# A nanobody against the MobC relaxosome protein

The surface this nanobody covers is helical, with acidic side chains set among small and hydrophobic ones and a few basic groups at the edge. It belongs to a MobC family plasmid mobilization relaxosome protein from Gluconacetobacter tumulicola. Every structure and binding outcome here comes from computation rather than experiment.

The target sequence: MKKGERRTVVTHLRLNPSEMTRIKQAAGSRKVASFLRQAALDVRAGGPHLHDDLVGIRAELRAIGNNLNQIAKRVNQGGDADGIATVTADIGSISKVLNRALARVG

The starting nanobody: DVQLQASGGGSVQAGGSLRLSCVASQNISSFIFMGWYRQVPGSQRERVALIGNYSIIYAGSVEGRFTISRDNAKNSIYLQMNNLKPEDSAVYYCRAKNSGSYWGQGTQVTVSS

Numbering runs sequentially along each chain, with no antibody scheme. At the start, the binder's CDR1 places I32 against target S93, I94 and V97, while CDR2 lies around target E60. Framework Y37 and R47 meet target D52, and CDR3 residues R95 and K97 pair with target D53. Each round makes substitutions in the incumbent, the best design so far, and is judged against it.

## S99I

Does S99I make the binder stick better to the target? Yes, it is predicted to improve binding, and it becomes the incumbent.

This CDR3 serine only grazes target V97 and R100, whereas isoleucine rests against target K96 and R100. Lysine and arginine have long hydrocarbon stems beneath their charges, which probably suit a hydrophobic neighbour. Elsewhere, binder I32 gains contact with target I57, and binder Y37 with target H49.

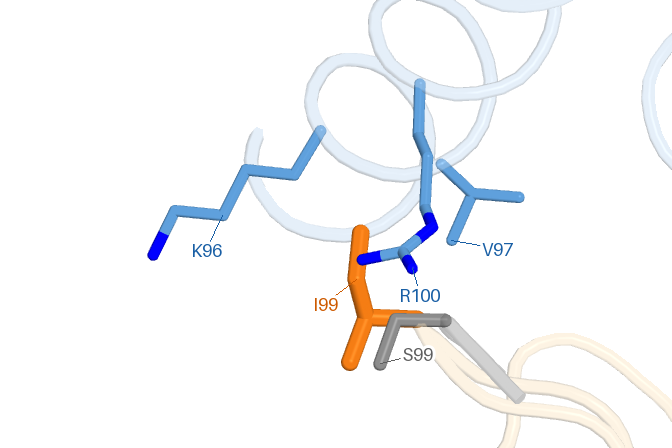
S99I beside target K96, V97 and R100, with the old side chain gray, the new one orange and target residues blue. These views use one predicted model apiece and draw its polar contacts as dashes; the discussion ignores those that don't recur across predictions.

## L50Y and Y54V

Does the L50Y, Y54V variant represent an improvement? No, it is a predicted regression.

Both positions sit in CDR2. Y50 fills out a faint contact with target D52 and G56 and hydrogen-bonds to target D53. Y54, however, lies against target E60, A63, I64, V87 and D90, hydrogen-bonding to D90, and valine keeps only A63 and the backbone bond to E60. That loss plausibly outweighs any gain at 50.

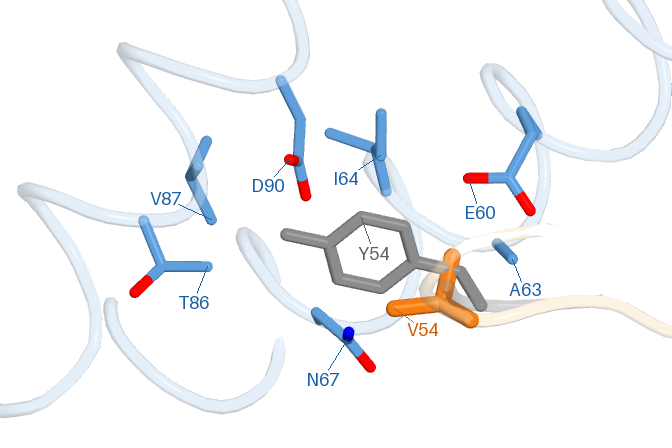
Y54V with target E60, A63, I64, V87 and D90.

## Y54M and S55R

True or false: Y54M with S55R would cost the binder some of its binding. True, and the predicted loss is large.

In the incumbent, CDR2's S55 nestles against target A59 and bonds to target E60 through both backbone and side chain. Arginine is far bulkier, and methionine lacks the hydroxyl of Y54. The variant finds no reliable placement, so contacts cannot tell us which change matters.

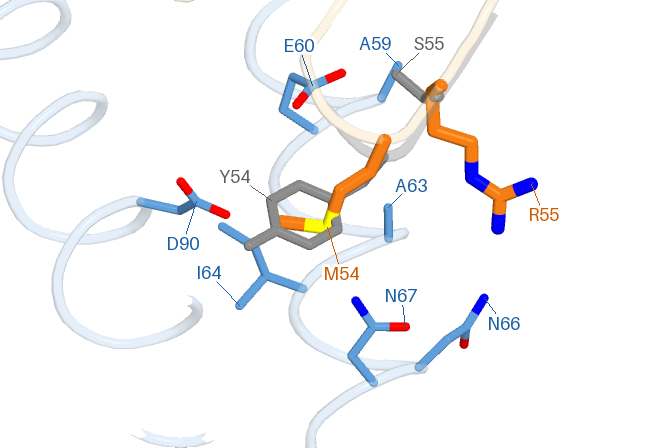
Y54M and S55R with target A59, E60, A63 and D90.

## S101F

True or false: S101F would outperform the incumbent. False, the two are predicted to tie, and the incumbent stays.

Neither serine nor phenylalanine at this CDR3 position makes lasting contact with the target, so the ring presumably has nothing to bury against. A new hydrogen bond from binder R45 to the backbone of target A45 brings no evident benefit.

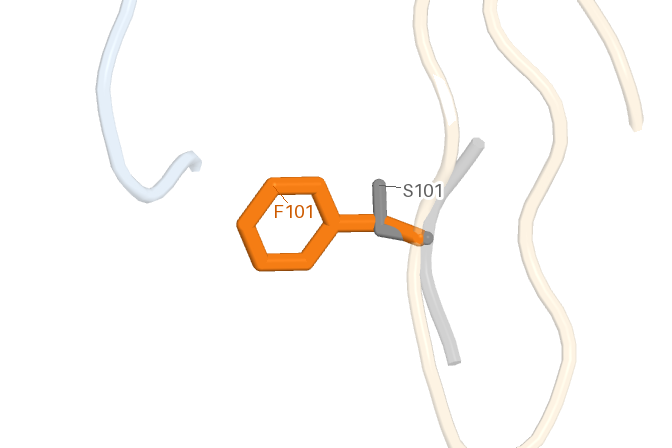
S101F, with no target residue close enough to draw.

## G52S and Y54I

What is the verdict on G52S with Y54I? Strongly unfavourable, with much weaker predicted binding.

G52 in CDR2 skims target E60, and even a serine may crowd that spot. Isoleucine at 54 cannot hydrogen-bond to target D90 as tyrosine does. Both explanations are conjecture, since the modelled complex is too uncertain to read.

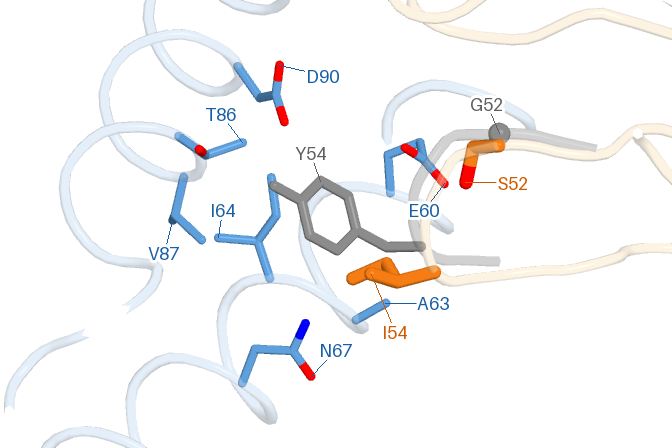
Y54I and G52S, laid onto the incumbent's pose, with target E60, I64 and D90.

## Y54M

What is the expected affinity change for Y54M alone? A large decrease.

Methionine keeps the backbone bond to target E60 and touches target A63 and I64, but loses V87 and D90. Binder N53 picks up a hydrogen bond to D90 without rescuing the design, and binder Y37 leaves target H49. With this substitution isolated, we can infer that hydrophobic bulk alone does not replace the tyrosine.

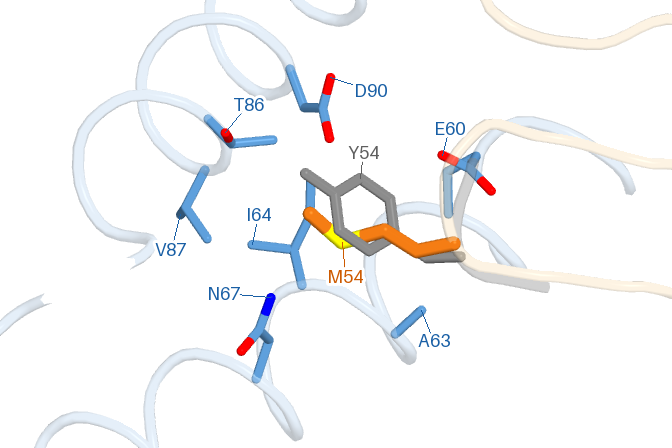
Y54M with target A63, I64, V87 and D90.

## N53L and Y54F

Would N53L with Y54F help the binder hold the target? No, predicted binding is far worse.

N53 in CDR2 bonds to target E60 through its backbone. The pair removes both its amide side chain and the Y54 hydroxyl, leaving nonpolar groups near acidic target E60 and D90. That mismatch is a possible cause, but no trustworthy pose emerges, and we cannot blame the hydroxyl alone.

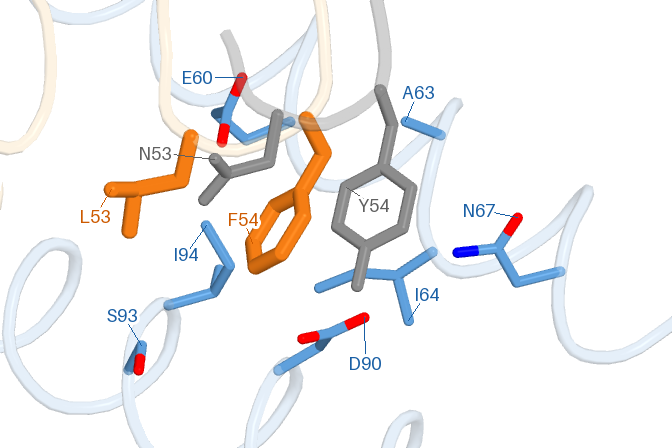
Y54F and N53L with target E60, I64 and D90.

## Y54A

Is Y54A an improvement in binding? No, it is modelled as a severe regression.

Alanine retains the backbone bond to target E60 and a contact with target A63, but cannot reach I64, V87 or D90. Binder Y37 again loses target H49. The backbone bond survives, so the side chain apparently supplies much of this position's value.

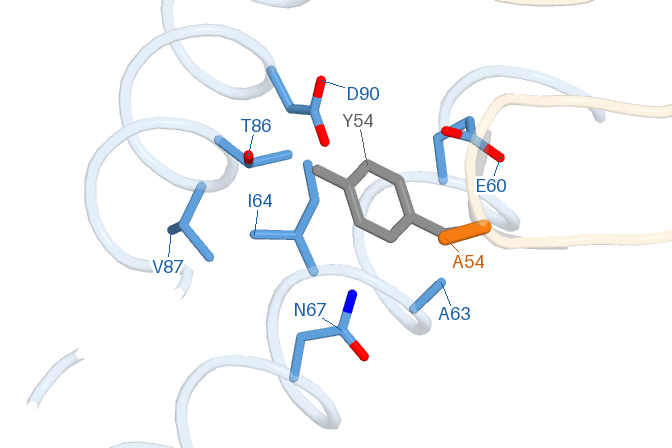
Y54A with target E60, A63, I64 and D90.

## N53K and I57N

True or false: N53K with I57N would cost some binding. False, predicted binding is retained at about the same level, and the incumbent stays.

K53 adds a salt bridge to target D90. Further along CDR2, binder I57 leans on target V55 and A59, while asparagine merely brushes V55. Binder I32 also loses target I57. A gain and a loss may be cancelling, though neither substitution is tested alone.

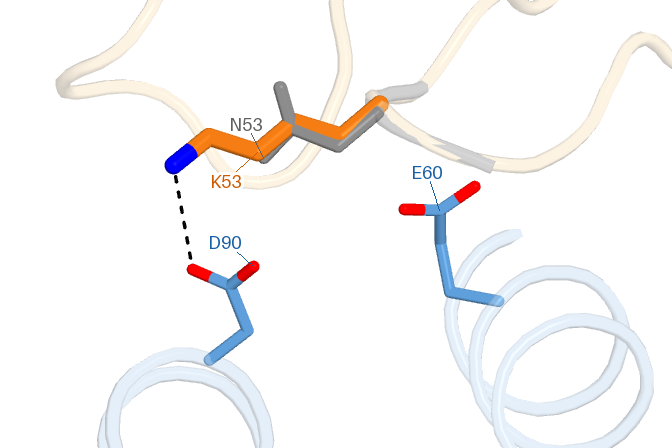
N53K with target E60 and D90.

## G52E and N53D

True or false: G52E with N53D would beat the incumbent. False, it is predicted to underperform badly.

The original CDR2 residues sit beside target E60, with target D90 close by. Adding carboxylates there probably causes repulsion, and glutamate needs far more room than glycine. The computation yields no dependable arrangement in which to check either idea.

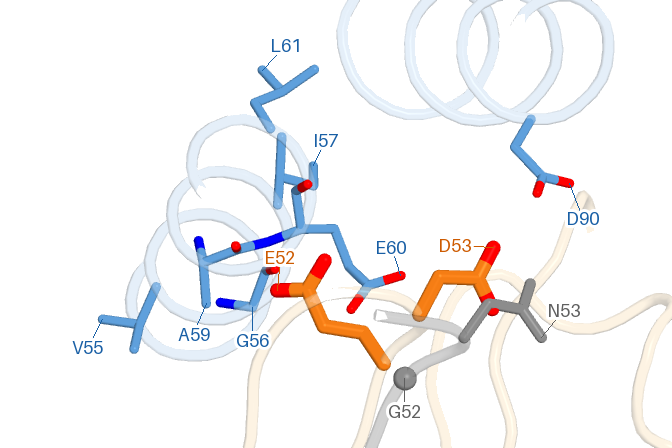
G52E and N53D, laid onto the incumbent's pose, with target G56, E60 and D90.

## Y54L and S55A

What should we make of Y54L with S55A? It is very unfavourable, with much weaker computed binding.

Leucine touches target A63 and I64 but misses V87 and D90. Alanine stays against target A59 while giving up serine's side-chain bond to target E60, and binder Y37 loses target H49. The backbone bonds persist, which points toward the missing side-chain interactions.

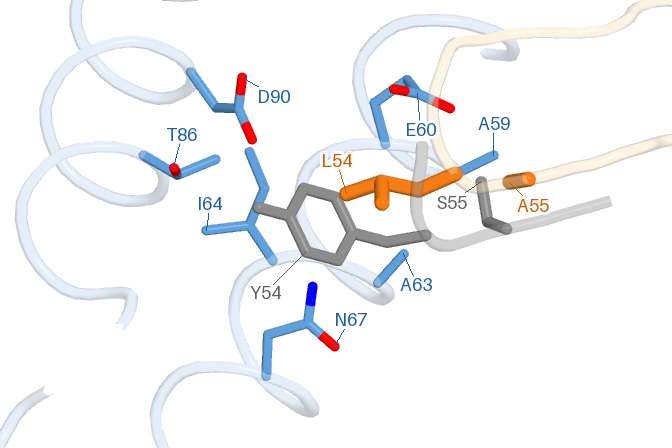
Y54L and S55A with target A59, E60, I64 and D90.

## F33L and L50M

What affinity change do we expect from F33L with L50M? An increase, and this pair joins S99I in the new incumbent.

In CDR1, leucine covers target D53 and G56 just as phenylalanine does. In CDR2, methionine settles against target D52, which L50 hardly reaches. Flexible aliphatic side chains may fit this stretch of helix more snugly, but the contacts change little and neither substitution can take sole credit.

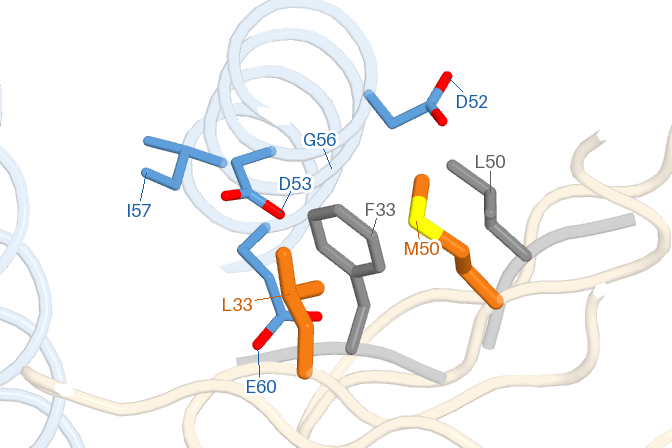
F33L and L50M with target D52, D53 and G56.

## R95T and I99V

Do R95T and I99V make the binder stick better? No, they are predicted to make binding worse.

Both lie in CDR3. R95 touches target H49 and forms a salt bridge with target D53, and threonine does neither. At 99, isoleucine now spans target K96, V97 and R100, but the shorter valine keeps only K96. Binder M50 also slips off target D52. Lost charge pairing and lost reach may both contribute.

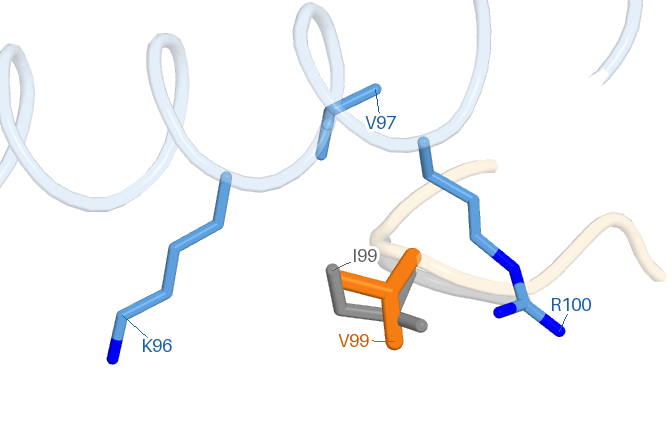
I99V with target K96, V97 and R100.

## Y54L and N98P

Does Y54L with N98P improve on the incumbent? No, the prediction is a regression.

Proline in CDR3 presses against target V97, which N98 only skims. Leucine at 54 keeps target A63 and I64 but gives up N67, V87 and D90. The whole binder shifts, parting its I32 from target I57 and its I99 from target K96. The new proline contact seems too little to compensate.

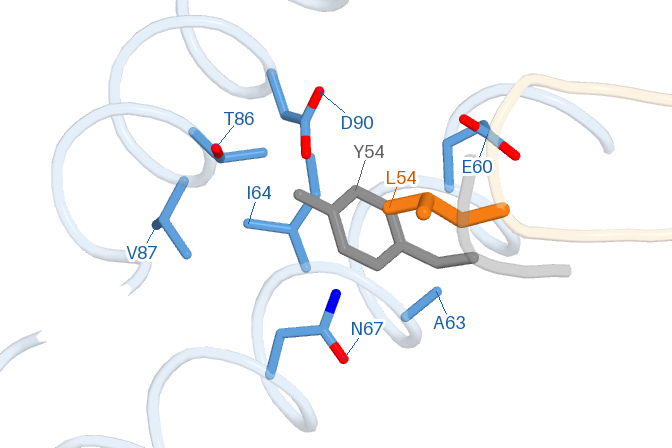
Y54L with target A63, I64, N67, V87 and D90.

## N53K and Y54R

True or false: N53K with Y54R would sacrifice some binding. False, it gains predicted binding, and both substitutions enter the incumbent.

K53 and R54 each form a salt bridge with target D90 and keep their backbone bonds to target E60. Arginine gives up tyrosine's contacts with target N67 and V87 but still lies along A63 and I64. Unlike the nonpolar replacements, it offers both length and a polar tip for D90, which may be what position 54 needs. The credit belongs to the pair.

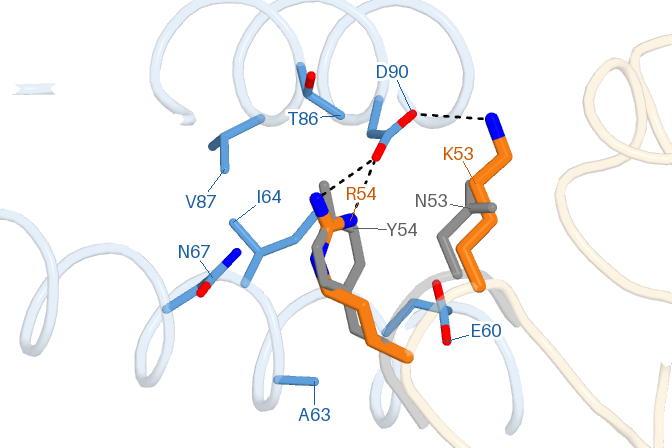
Y54R and N53K with target E60, A63, I64 and D90.

## I32T and S55T

True or false: I32T with S55T would outperform the incumbent. False, its predicted binding falls far short.

I32 in CDR1 sits among target I57, S93, I94 and V97. The smaller, polar threonine leaves that largely hydrophobic patch and just grazes target E60. T55 keeps target A59 and a side-chain bond to E60 but loses the backbone bond. The vacated patch is the likelier cause, though the two are not separated.

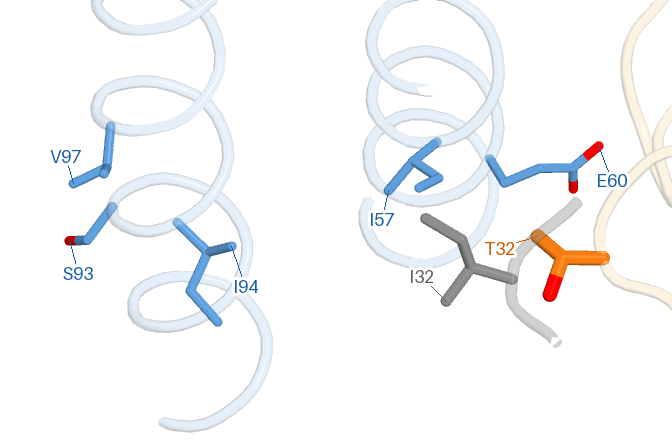
I32T with target I57, E60, S93, I94 and V97.

## R95D and K97R

What is the verdict on R95D with K97R? Unfavourable, with a large predicted loss of binding.

Binder K97 currently just touches target D53, and arginine adds a salt bridge there plus contact with target V97. But D95 abandons R95's bridge and puts a negative charge near an acidic surface. Binder I32, K53 and R54 draw closer to target D90, while L33 leaves target D53, I32 leaves target I57, and Y37 loses its hydrogen bond to target D52. A bridge from 97 apparently cannot offset this disruption.

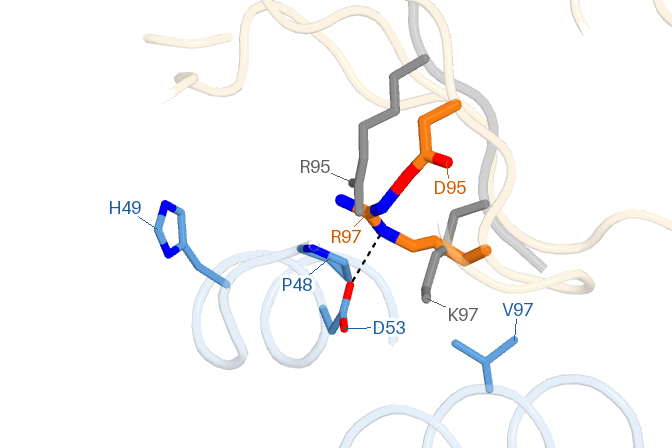
K97R and R95D with target H49, D53 and V97.

## S55A and N98L

What is the expected affinity change for S55A with N98L? A decrease, so the incumbent stays.

Alanine fits against target A59 and E60 and keeps the backbone bond, but has no hydroxyl for E60. Leucine at 98 approaches target V97 no better than asparagine does. Binder K97 regains a salt bridge to target D53, so the missing serine hydrogen bond is the most visible suspect.

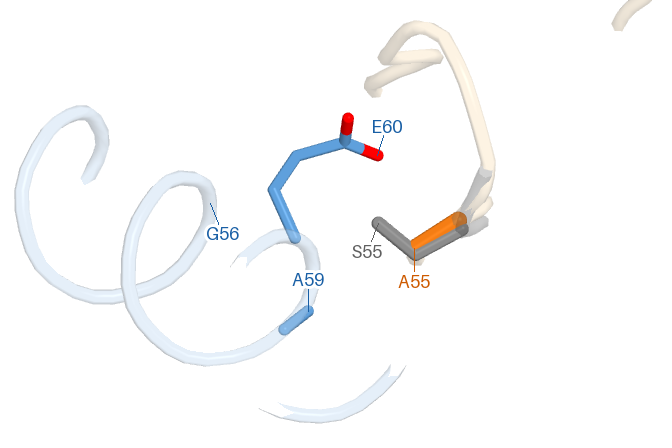
S55A with target G56, A59 and E60.

## What this target wants

The best design carries F33L, L50M, N53K, Y54R and S99I. Its predicted binding is far better than the starting design's, and its interface is modelled with confidence.

Its sequence: DVQLQASGGGSVQAGGSLRLSCVASQNISSFILMGWYRQVPGSQRERVAMIGKRSIIYAGSVEGRFTISRDNAKNSIYLQMNNLKPEDSAVYYCRAKNIGSYWGQGTQVTVSS

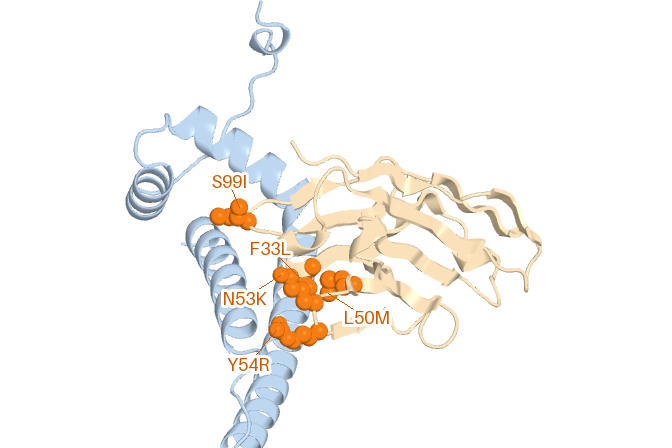
The whole final complex, with the target pale blue, the binder pale orange and side chains that differ from the start as orange spheres.

The predictions favor a binder that answers the target's acids with basic or hydrogen-bonding groups. Binder position 54 does best with a long side chain that covers target A63 and I64 and offers a polar tip to D90, either tyrosine or, better, arginine alongside K53. Serine at 55 suits target E60, and arginine at 95 suits target D53. Framework Y37 and R47 hold target D52, although they are never varied.

Around those polar anchors, the predictions favor hydrophobic residues: isoleucine at 32 for the patch around target I94, isoleucine at 99 near target R100, and the L33 and M50 pair by target D52 to G56. Binder I57 covers target V55 and A59, with less clear evidence of its worth.

The clearest thing to avoid is a purely nonpolar residue at 54. Acids at 52, 53 or 95, a polar residue at 32, and replacements for G52 or S55 also appear only in designs predicted to bind worse, though always with a second substitution. Extra bulk at 101, away from the target, brings no predicted gain.